# Antibody substitutions at the surface of a Plesiomonas monooxygenase

The target was the antibiotic biosynthesis monooxygenase of *Plesiomonas shigelloides*.

Target sequence: MQDIYIATFIFQKKEYDGEFYALDDKIADYAKQSEGYLGDESYENPQTGQLINLYYWQGKQGMEDVIHNKLHGEAKSKQARWLNGYQVTISKLEAAYNDGVLPHPLAHIKPR

Starting antibody Fv, numbered sequentially along each chain: VH: QVQLQESGPGLVAPSQSLSITCTVSGFSLTKFYVNWVRQPPGKGLEWLGMIQNVGYIFYNSALKSRLSISKDNSKSQVFLKMNSLHTDDTARYYCARTSLSTLGYWGQGTTLTVSS VL: DIVLTQSPASLSASVGETVTITCRASGNIDHRLAWYQQKQGKSPQLLVYSAFALADGVPSRFSGSGSGTQYSLKINSLQPEDFGSYYCQHNYNHPLTFGGGTKLEIK

Structure prediction before any mutation:
């Protein structure tokens, strides 16, 4: 089994428009079809308004394809229109634990 | 190629229960959301609910007490159940996969008639 | 729940005419609106997402616009294949809801 990779995106909203949502929708569809895609989660911090998106892959090829693809490059070049800041982290999963109660993209992961 | 196909009983008596199966191919239920929509004869579309890839479920507010959505990822099947049927539940029932945050892929639908 | 009100409920037009269908939301949906076309006896098909973006394969004579609570679908130079029913639908929050539909008939 290949390692599991996690991309975490934190966005501080400035202003979203229809173009933002259309581009975000296309990137999300592309990601769902990428090699090794396991799922995604989205959370909003109610105190800051920041969006936090987490994407999960088995192996890193699909993740790298999404991060570097043409549509994602367009989002980066236009991000100053929509965002007052962002943070991206790339992680490799070390361990996962659960009690079987929460639906989650990694809920099925076996201990190493 | 993405495909969805609904199958159901066709005719059911009032007060009974409905069970419709959506069989999908060309995509994995572990990656994509599936929605249920119905359309009464000569009328508009009504969203019934959705099951997300990881298993969260959302329902039409007015119908929630009578609806149940579930799936079997290994069989590529999504299930719609509705209890306490009325003649007003007569409609064509569709399943549809989310694409571009909307309903991008639809099945052909299956007709349910609720009649004594 | 957000209610979508479409107008008109029905519309007659000739090939070559331009028509506009409107969709009003009961609260802000922030461009999270889709348009579908449904031909008689067929499943709906996505035309527009994110209020303005055309789905793949949709002719450029279709255009979507709007913001906030007011949205429109415009069809320039109607073709014979454009007659049928049109629905708006929001994906701003749950539950998703559809507009009541607009039936576009040949005059």
């Amino acid at each position: 089994m290949q390692d599991i990779y996690i991309a975490t995106f934190i966005f501080q909203k400035k202003e979203y428009d229809g173009e933002f949502y259309a581009l975000d929708d296309k990137i999300a569809d592309y990601a769902k079809q990428s090699e090794g895609y396991l799922g995604d989660e989205s959370y909003e911090n109610p105190q800051t308004g920041q969006l936090i998106n987490l994407y999960y892959w088995q192996g890193k090829q699909g993740m790298e394809d999404v991060i570097h693809n043409k549509l994602h490059g367009e989002a980066k070049s236009k991000q100053a229109r929509w965002l007052n800041g962002y943070q991206v982290t790339i992680s490799k999963l070390e361990a996962a634990y659960n009690d079987g109660v929460l639906p989650h993209p990694l809920a099925h992961i076996k201990p190493r | 190629q993405v495909q969805l196909q609904e199958s159901g009983p066709g005719l059911v008596a009032p007060s009974q229960s409905l069970s419709i199966t959506c069989t999908v191919s060309g995509f994995s239920l572990t990656k994509f959301y599936v929605n249920w929509v119905r359309q009464p004869p000569g009328k508009g579309l009504e969203w019934l609910g959705m099951i997300q890839n990881v298993g969260y479920i959302f329902y039409n507010s007015a119908l929630k007490s009578r609806l149940s959505i579930s799936k079997d990822n290994s069989k590529s099947q999504v299930f719609l159940k509705m209890n306490s049927l009325h003649t007003d539940d007569t409609a064509r029932y569709y399943c549809a996969r989310t694409s571009l945050s909307t309903l991008g892929y639809w099945g052909q639908g299956t007709t349910l008639t609720v009649s004594s | 729940d957000i209610v979508l009100t479409q107008s008109p409920a029905s519309l007659s037009a000739s090939v070559g005419e331009t028509v506009t269908i409107t969709c009003r939301a009961s609260g802000n949906i922030d461009h999270r609106l889709a348009w579908y076309q449904q031909k008689q006896g067929k499943s709906p098909q996505l035309l527009v997402y994110s209020a303005f973006a055309l789905a793949d394969g949709v002719p450029s004579r279709f255009s979507g616009s709007g913001s906030g609570t007011q949205y429109s679908l415009k069809i320039n130079s109607l073709q014979p294949e454009d007659f049928g029913s049109y629905y708006c639908q929001h994906n701003y929050n749950h539950p998703l809801t559809f507009g009541g539909g607009t039936k576009l008939e040949i005059k």

Every structure and binding outcome here came from computation, with none measured by experiment.

## The light-chain edge at target Gly18

The light-chain His31Tyr/Phe52Ile mutant was expected to enhance affinity over the starting design. Tyr31 kept the histidine's contacts with target Asp17 and Gly18 and also reached Tyr21. Ile52 touched only target Gly18, whereas phenylalanine had covered Glu19 and Ala22 as well. The added aromatic packing may have outweighed that loss, although neither substitution was tested alone. Both were carried forward.

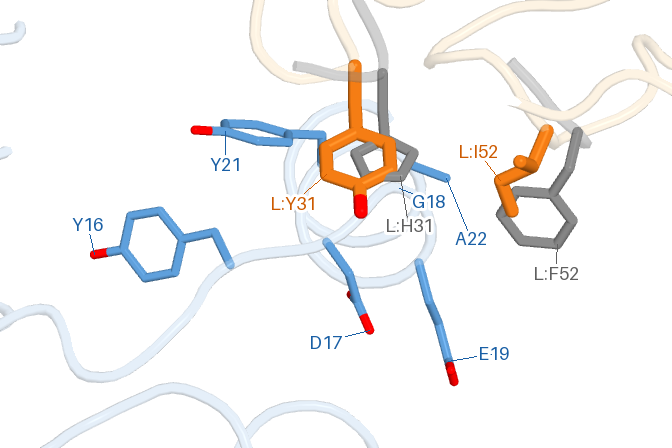
Light-chain His31Tyr/Phe52Ile near target Asp17, Gly18, Tyr21 and Ala22, with old side chains in gray, new ones in orange and target residues in blue. Only one of the repeated predictions is pictured each time, with dashes for its possible hydrogen bonds; the text follows the consensus of the predictions, so the two can differ.

## The heavy-chain edge at target Tyr37

Heavy-chain Lys31Asn/Asn53Thr was expected to leave affinity about level with the best design so far, and was not kept. Like the lysine, Asn31 lay against target Tyr37, and it added a hydrogen bond to the backbone of Lys32. Thr53 lost the asparagine's faint contact with target Gly39. The changes may have offset each other, or each may have mattered little.

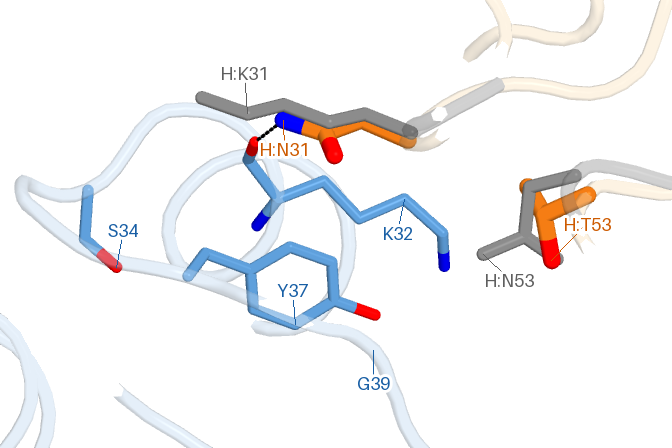
Heavy-chain Lys31Asn/Asn53Thr with target Lys32, Ser34, Tyr37 and Gly39.

## The central helix and nearby loops

For light-chain Arg32Trp/Ser50Met, affinity was expected to fall sharply. Arg32 had rested on target Tyr21, while Ser50 had fitted against Tyr21 and Ala22, hydrogen-bonding to Asp25 and the Ala22 backbone. The mutant could not be placed reliably on the target, so its contacts were unknown. Methionine lacks serine's hydroxyl, and either bulky replacement might have crowded the helix.

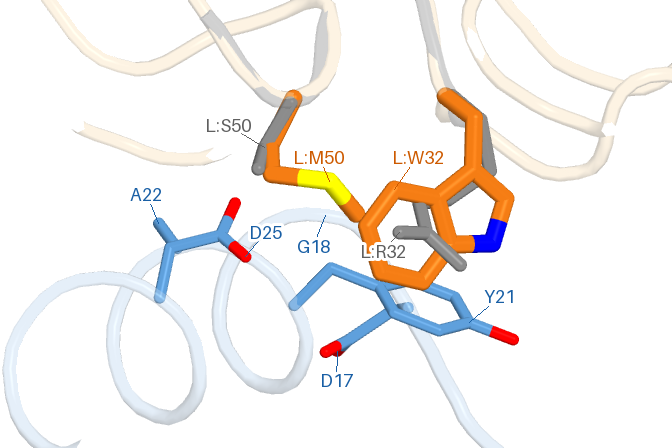
Light-chain Arg32Trp/Ser50Met laid onto the earlier design's pose, beside target Tyr21, Ala22 and Asp25.

Heavy-chain Leu100Ser with light-chain Ile52Leu was expected to reduce affinity greatly. Leu100 had lain across target Asp25 and Lys26, with its backbone hydrogen-bonded to Asp29, and Ile52 had touched Gly18. No dependable binding geometry emerged for this mutant. Serine would cover much less of the helix than leucine, a plausible cause, but the altered branching at light-chain position 52 could also have contributed.

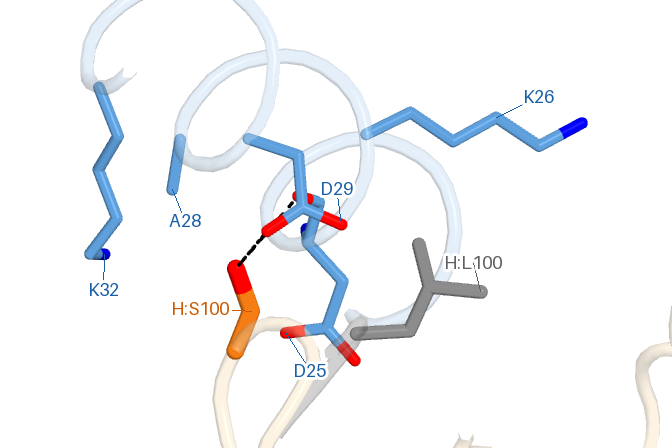
Heavy-chain Leu100Ser with target Asp25, Lys26 and Asp29.

The light-chain Asp30Asn/Ile52Phe mutant was expected to reduce affinity. In the best design so far, Asp30 formed a salt bridge with target Lys13 and both hydrogen-bonded to and leaned on Tyr21. Neutral Asn30 kept only the packing. The restored Phe52 regained target Glu19 and Ala22, yet the pair still lost ground, which suggested that the carboxylate was worth more than broader coverage at position 52.

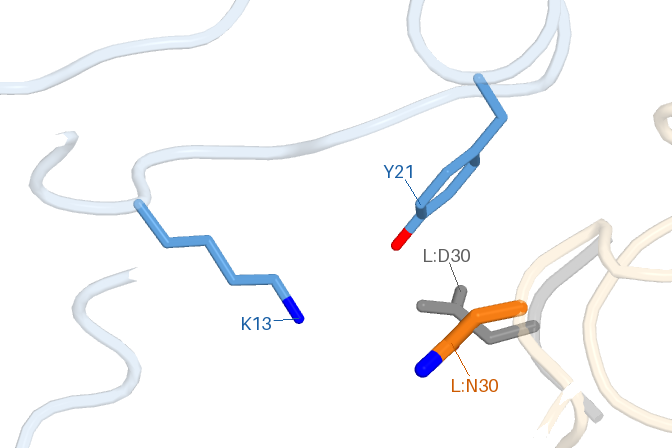
Light-chain Asp30Asn with target Lys13 and Tyr21.

Reduced affinity was also predicted for heavy-chain Val54Ala/Ser99Gln. Val54 had spanned target Pro103, His104 and Pro105, but the smaller alanine reached only His104. Ser99 had hydrogen-bonded to target Asp29, which the longer glutamine merely grazed. Lost hydrophobic contact with the prolines, a poorly positioned hydrogen-bond donor, or both could explain the result.

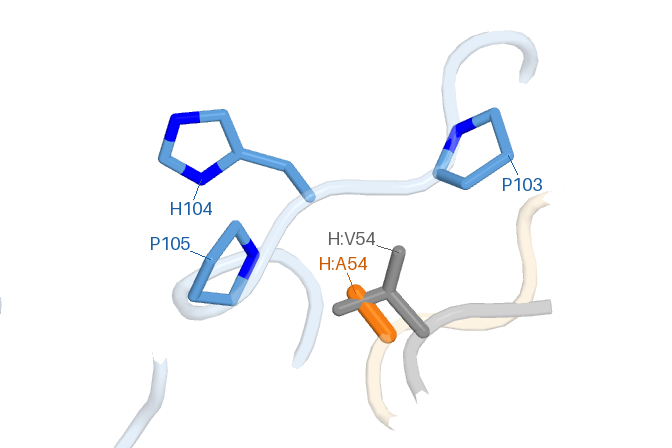
Heavy-chain Val54Ala beside target Pro103, His104 and Pro105.

Combining heavy-chain Ser101Ala with light-chain Tyr31Leu was expected to lower affinity. Without a hydroxyl, Ala101 lost the hydrogen bond to target Asp25 and hardly met that residue. Leu31 still contacted target Asp17 and Tyr21 but no longer Gly18. A flat ring may cover the backbone exposed at a glycine better than a branched side chain does, though the effects could not be separated.

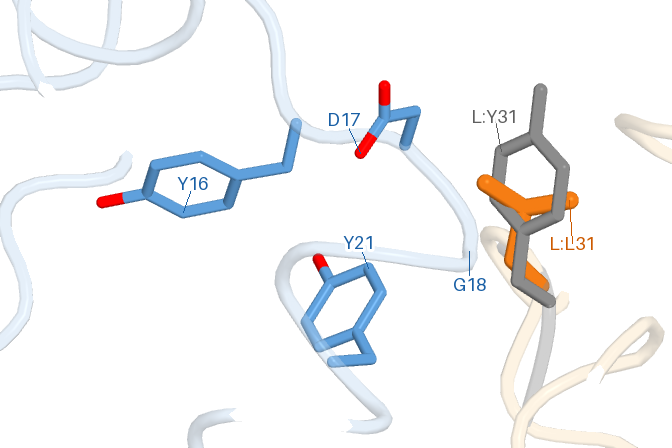
Light-chain Tyr31Leu with target Tyr16, Asp17, Gly18 and Tyr21.

Light-chain Tyr49Asp/Ser50Thr was expected to reduce affinity severely. Framework residue Tyr49 had sat against target Ala22, next to Ser50 and its hydrogen bonds to Ala22 and Asp25. The modelled complex was too uncertain to show new contacts. Aspartate may have been repelled by target Asp25, and threonine's extra methyl may not have fitted so close to the helix. None of the mutants in this section was carried forward.

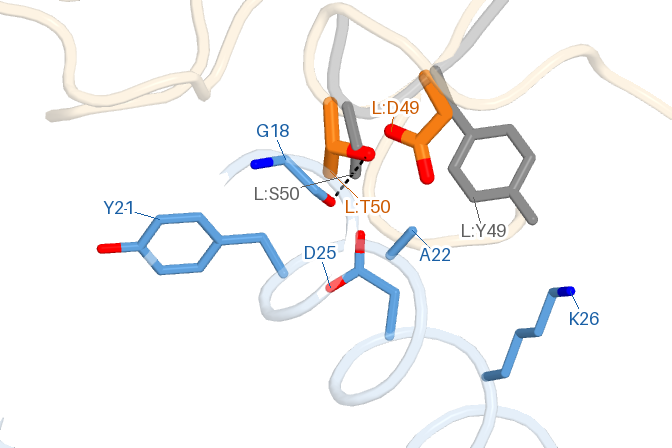
Light-chain Tyr49Asp/Ser50Thr near target Tyr21, Ala22, Asp25 and Lys26.

## The heavy chain around target Lys32 and Tyr37

Heavy-chain Thr30Tyr/Lys31Tyr was expected to reduce affinity and was set aside. Tyr30 lost the threonine's marginal contact with target Leu38. Tyr31 kept the packing against target Tyr37, hydrogen-bonded to its backbone and reached Leu38. These apparently richer contacts did not explain the decline.

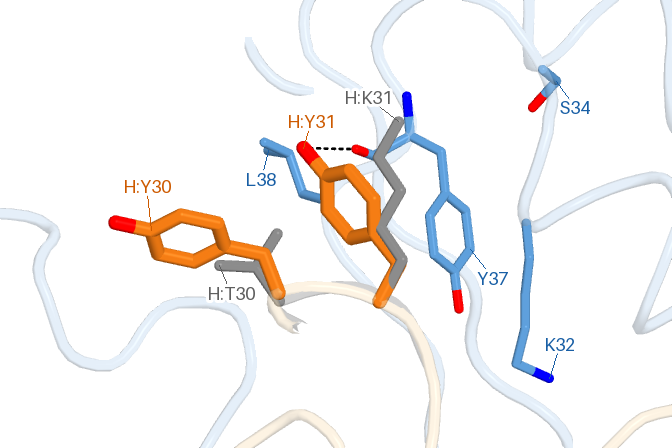
Heavy-chain Thr30Tyr/Lys31Tyr with target Lys32, Ser34, Tyr37 and Leu38.

The single heavy-chain substitution Lys31Arg was expected to enhance affinity. Arginine preserved the positive charge and the contact with target Tyr37 while adding hydrogen bonds to the backbones of Lys32 and Ser34. Asparagine and tyrosine had also found backbone partners here, in paired substitutions that brought no gain. The benefit therefore probably lay in how the long, forked arginine bridged these particular carbonyls. This mutant became the best design so far.

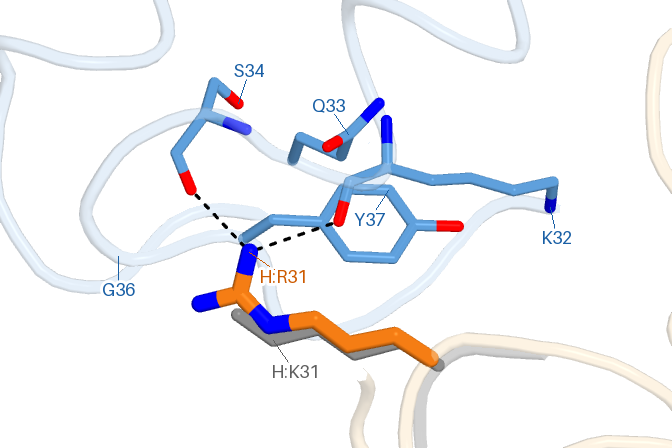
Heavy-chain Lys31Arg with target Lys32, Gln33, Ser34 and Tyr37.

With heavy-chain Phe32Tyr/Tyr56Phe, affinity was expected to drop. Tyr32 stayed against target Lys32 but lost the phenylalanine's contact with Gln33, while Phe56 met Pro103 as tyrosine had. Elsewhere, the salt bridge between light-chain Asp30 and target Lys13 disappeared. Adding one hydroxyl and removing another may thus have shifted how the whole Fv sat. Neither substitution was kept.

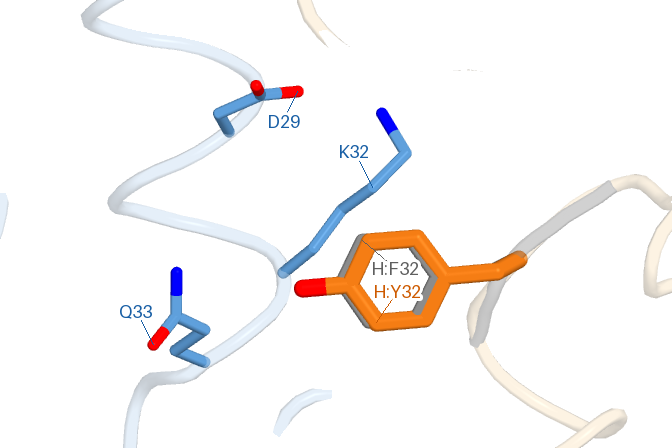
Heavy-chain Phe32Tyr beside target Asp29, Lys32 and Gln33.

Heavy-chain Phe32Asp/Ser99Pro was expected to cause a large reduction in affinity, and was dropped. Asp32 exchanged packing against target Lys32 and Gln33 for a salt bridge to Lys32, but brought its negative charge close to Asp29. Pro99 could not supply serine's hydrogen bond and only brushed target Asp29. Heavy-chain Leu100 also lost its backbone hydrogen bond to that residue. In the light chain, Tyr49 lost contact with target Asp25, while Ile52 picked up Glu19. The new salt bridge was apparently poor compensation for taking away Asp29's partners and placing a like charge beside it.

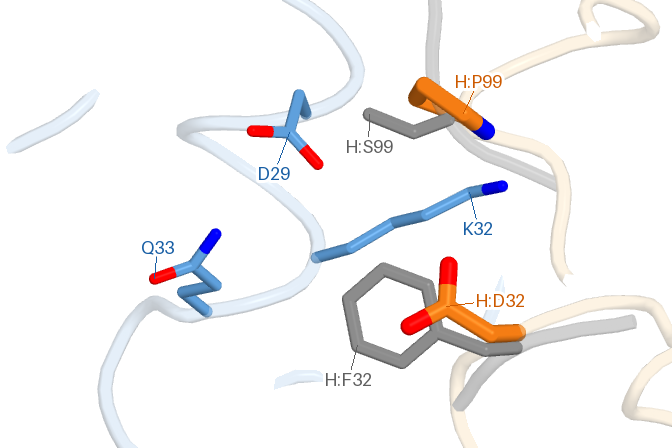
Heavy-chain Phe32Asp/Ser99Pro with target Asp29, Lys32 and Gln33.

## The rim of the interface

Heavy-chain Thr30Arg with light-chain Tyr49Phe was expected to make little difference to affinity, so the best design so far stood. Arg30 just reached target Leu38, where threonine had made no stable contact. Phe49 retained the packing against target Ala22 and Asp25 and added Lys26, suggesting that the tyrosine hydroxyl was dispensable.

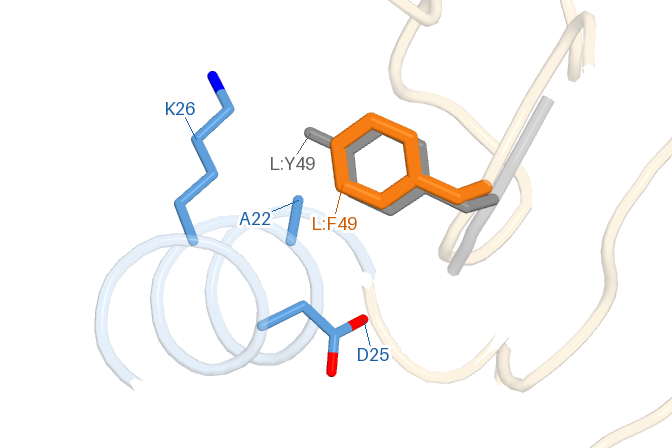
Light-chain Tyr49Phe with target Ala22, Asp25 and Lys26.

On its own, heavy-chain Thr30Arg was expected to leave affinity essentially unchanged and was not adopted. Neither threonine nor arginine engaged the target consistently. This also made it unlikely that Arg30 had masked a substantial effect of light-chain Tyr49Phe.

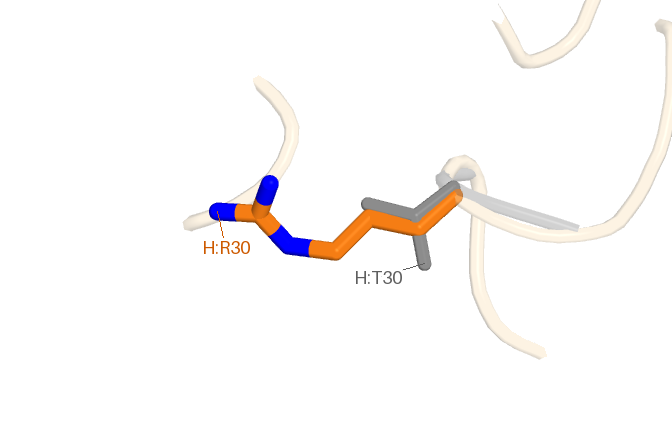
Heavy-chain Thr30Arg, with no target residue close enough to be drawn.

The heavy-chain Thr30Arg/Tyr33Asp mutant was expected to enhance affinity, and both substitutions were kept. Neither position made lasting contact with the target before or after, so the contacts offered no explanation. Because Thr30Arg alone had been neutral, the gain pointed to Tyr33Asp, at least in the presence of Arg30. An indirect effect on loop shape or electrostatics was possible.

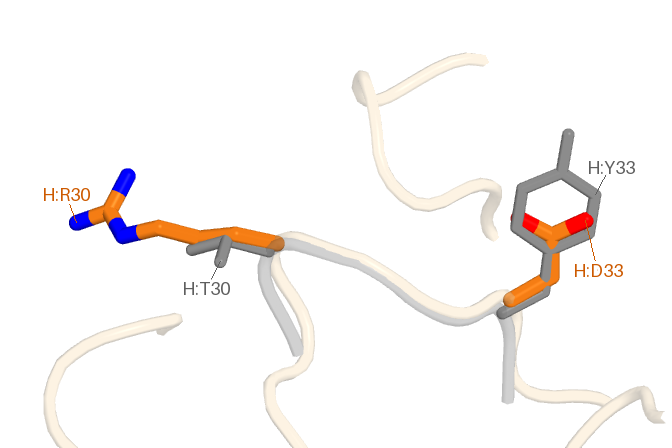
Heavy-chain Thr30Arg/Tyr33Asp, with no target residue near enough to appear.

## The whole interface

The best design overall combined heavy-chain Thr30Arg/Lys31Arg/Tyr33Asp with light-chain His31Tyr/Phe52Ile. Together these were expected to enhance affinity greatly over the start, and the interface was predicted with confidence.

Final sequence: VH: QVQLQESGPGLVAPSQSLSITCTVSGFSLRRFDVNWVRQPPGKGLEWLGMIQNVGYIFYNSALKSRLSISKDNSKSQVFLKMNSLHTDDTARYYCARTSLSTLGYWGQGTTLTVSS VL: DIVLTQSPASLSASVGETVTITCRASGNIDYRLAWYQQKQGKSPQLLVYSAIALADGVPSRFSGSGSGTQYSLKINSLQPEDFGSYYCQHNYNHPLTFGGGTKLEIK

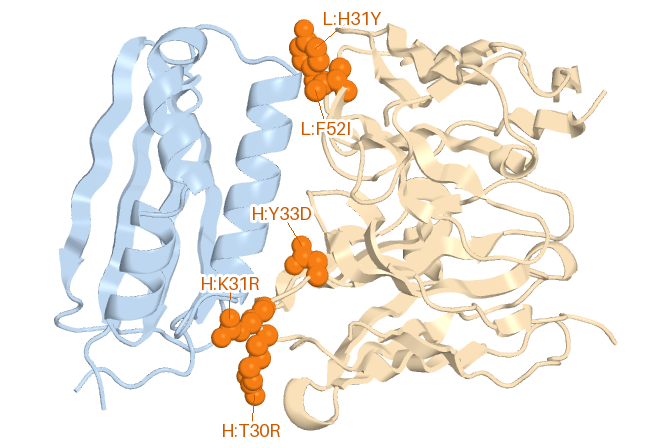
The final complex, with the target in pale blue, the binder in pale orange and side chains that differ from the start as orange spheres.

Along the target's central helix, the predictions favored small hydroxyl side chains facing its aspartates: light-chain Ser50 and heavy-chain Ser101 for Asp25, and heavy-chain Ser99 for Asp29. Packing came from hydrophobic heavy-chain Leu100 and an aromatic ring at light-chain position 49. Near target Lys13, Gly18 and Tyr21, the preferred light chain had acidic Asp30, aromatic Tyr31, long Arg32 and branched Ile52.

On the heavy-chain side, the predictions favored Arg31 for the backbone of target Lys32 and Ser34, Phe32 against Lys32 and Gln33, and Val54 and Tyr56 covering Pro103 to Pro105. Heavy-chain Asp33 was preferred alongside Arg30, despite lacking steady contact.

They disfavored mutants that enlarged the serines or removed their hydroxyls, shrank the hydrophobic contacts, neutralized light-chain Asp30, or put acidic groups near target Asp25 or Asp29. These warnings all came from paired substitutions, so each position's share of the predicted loss remained uncertain.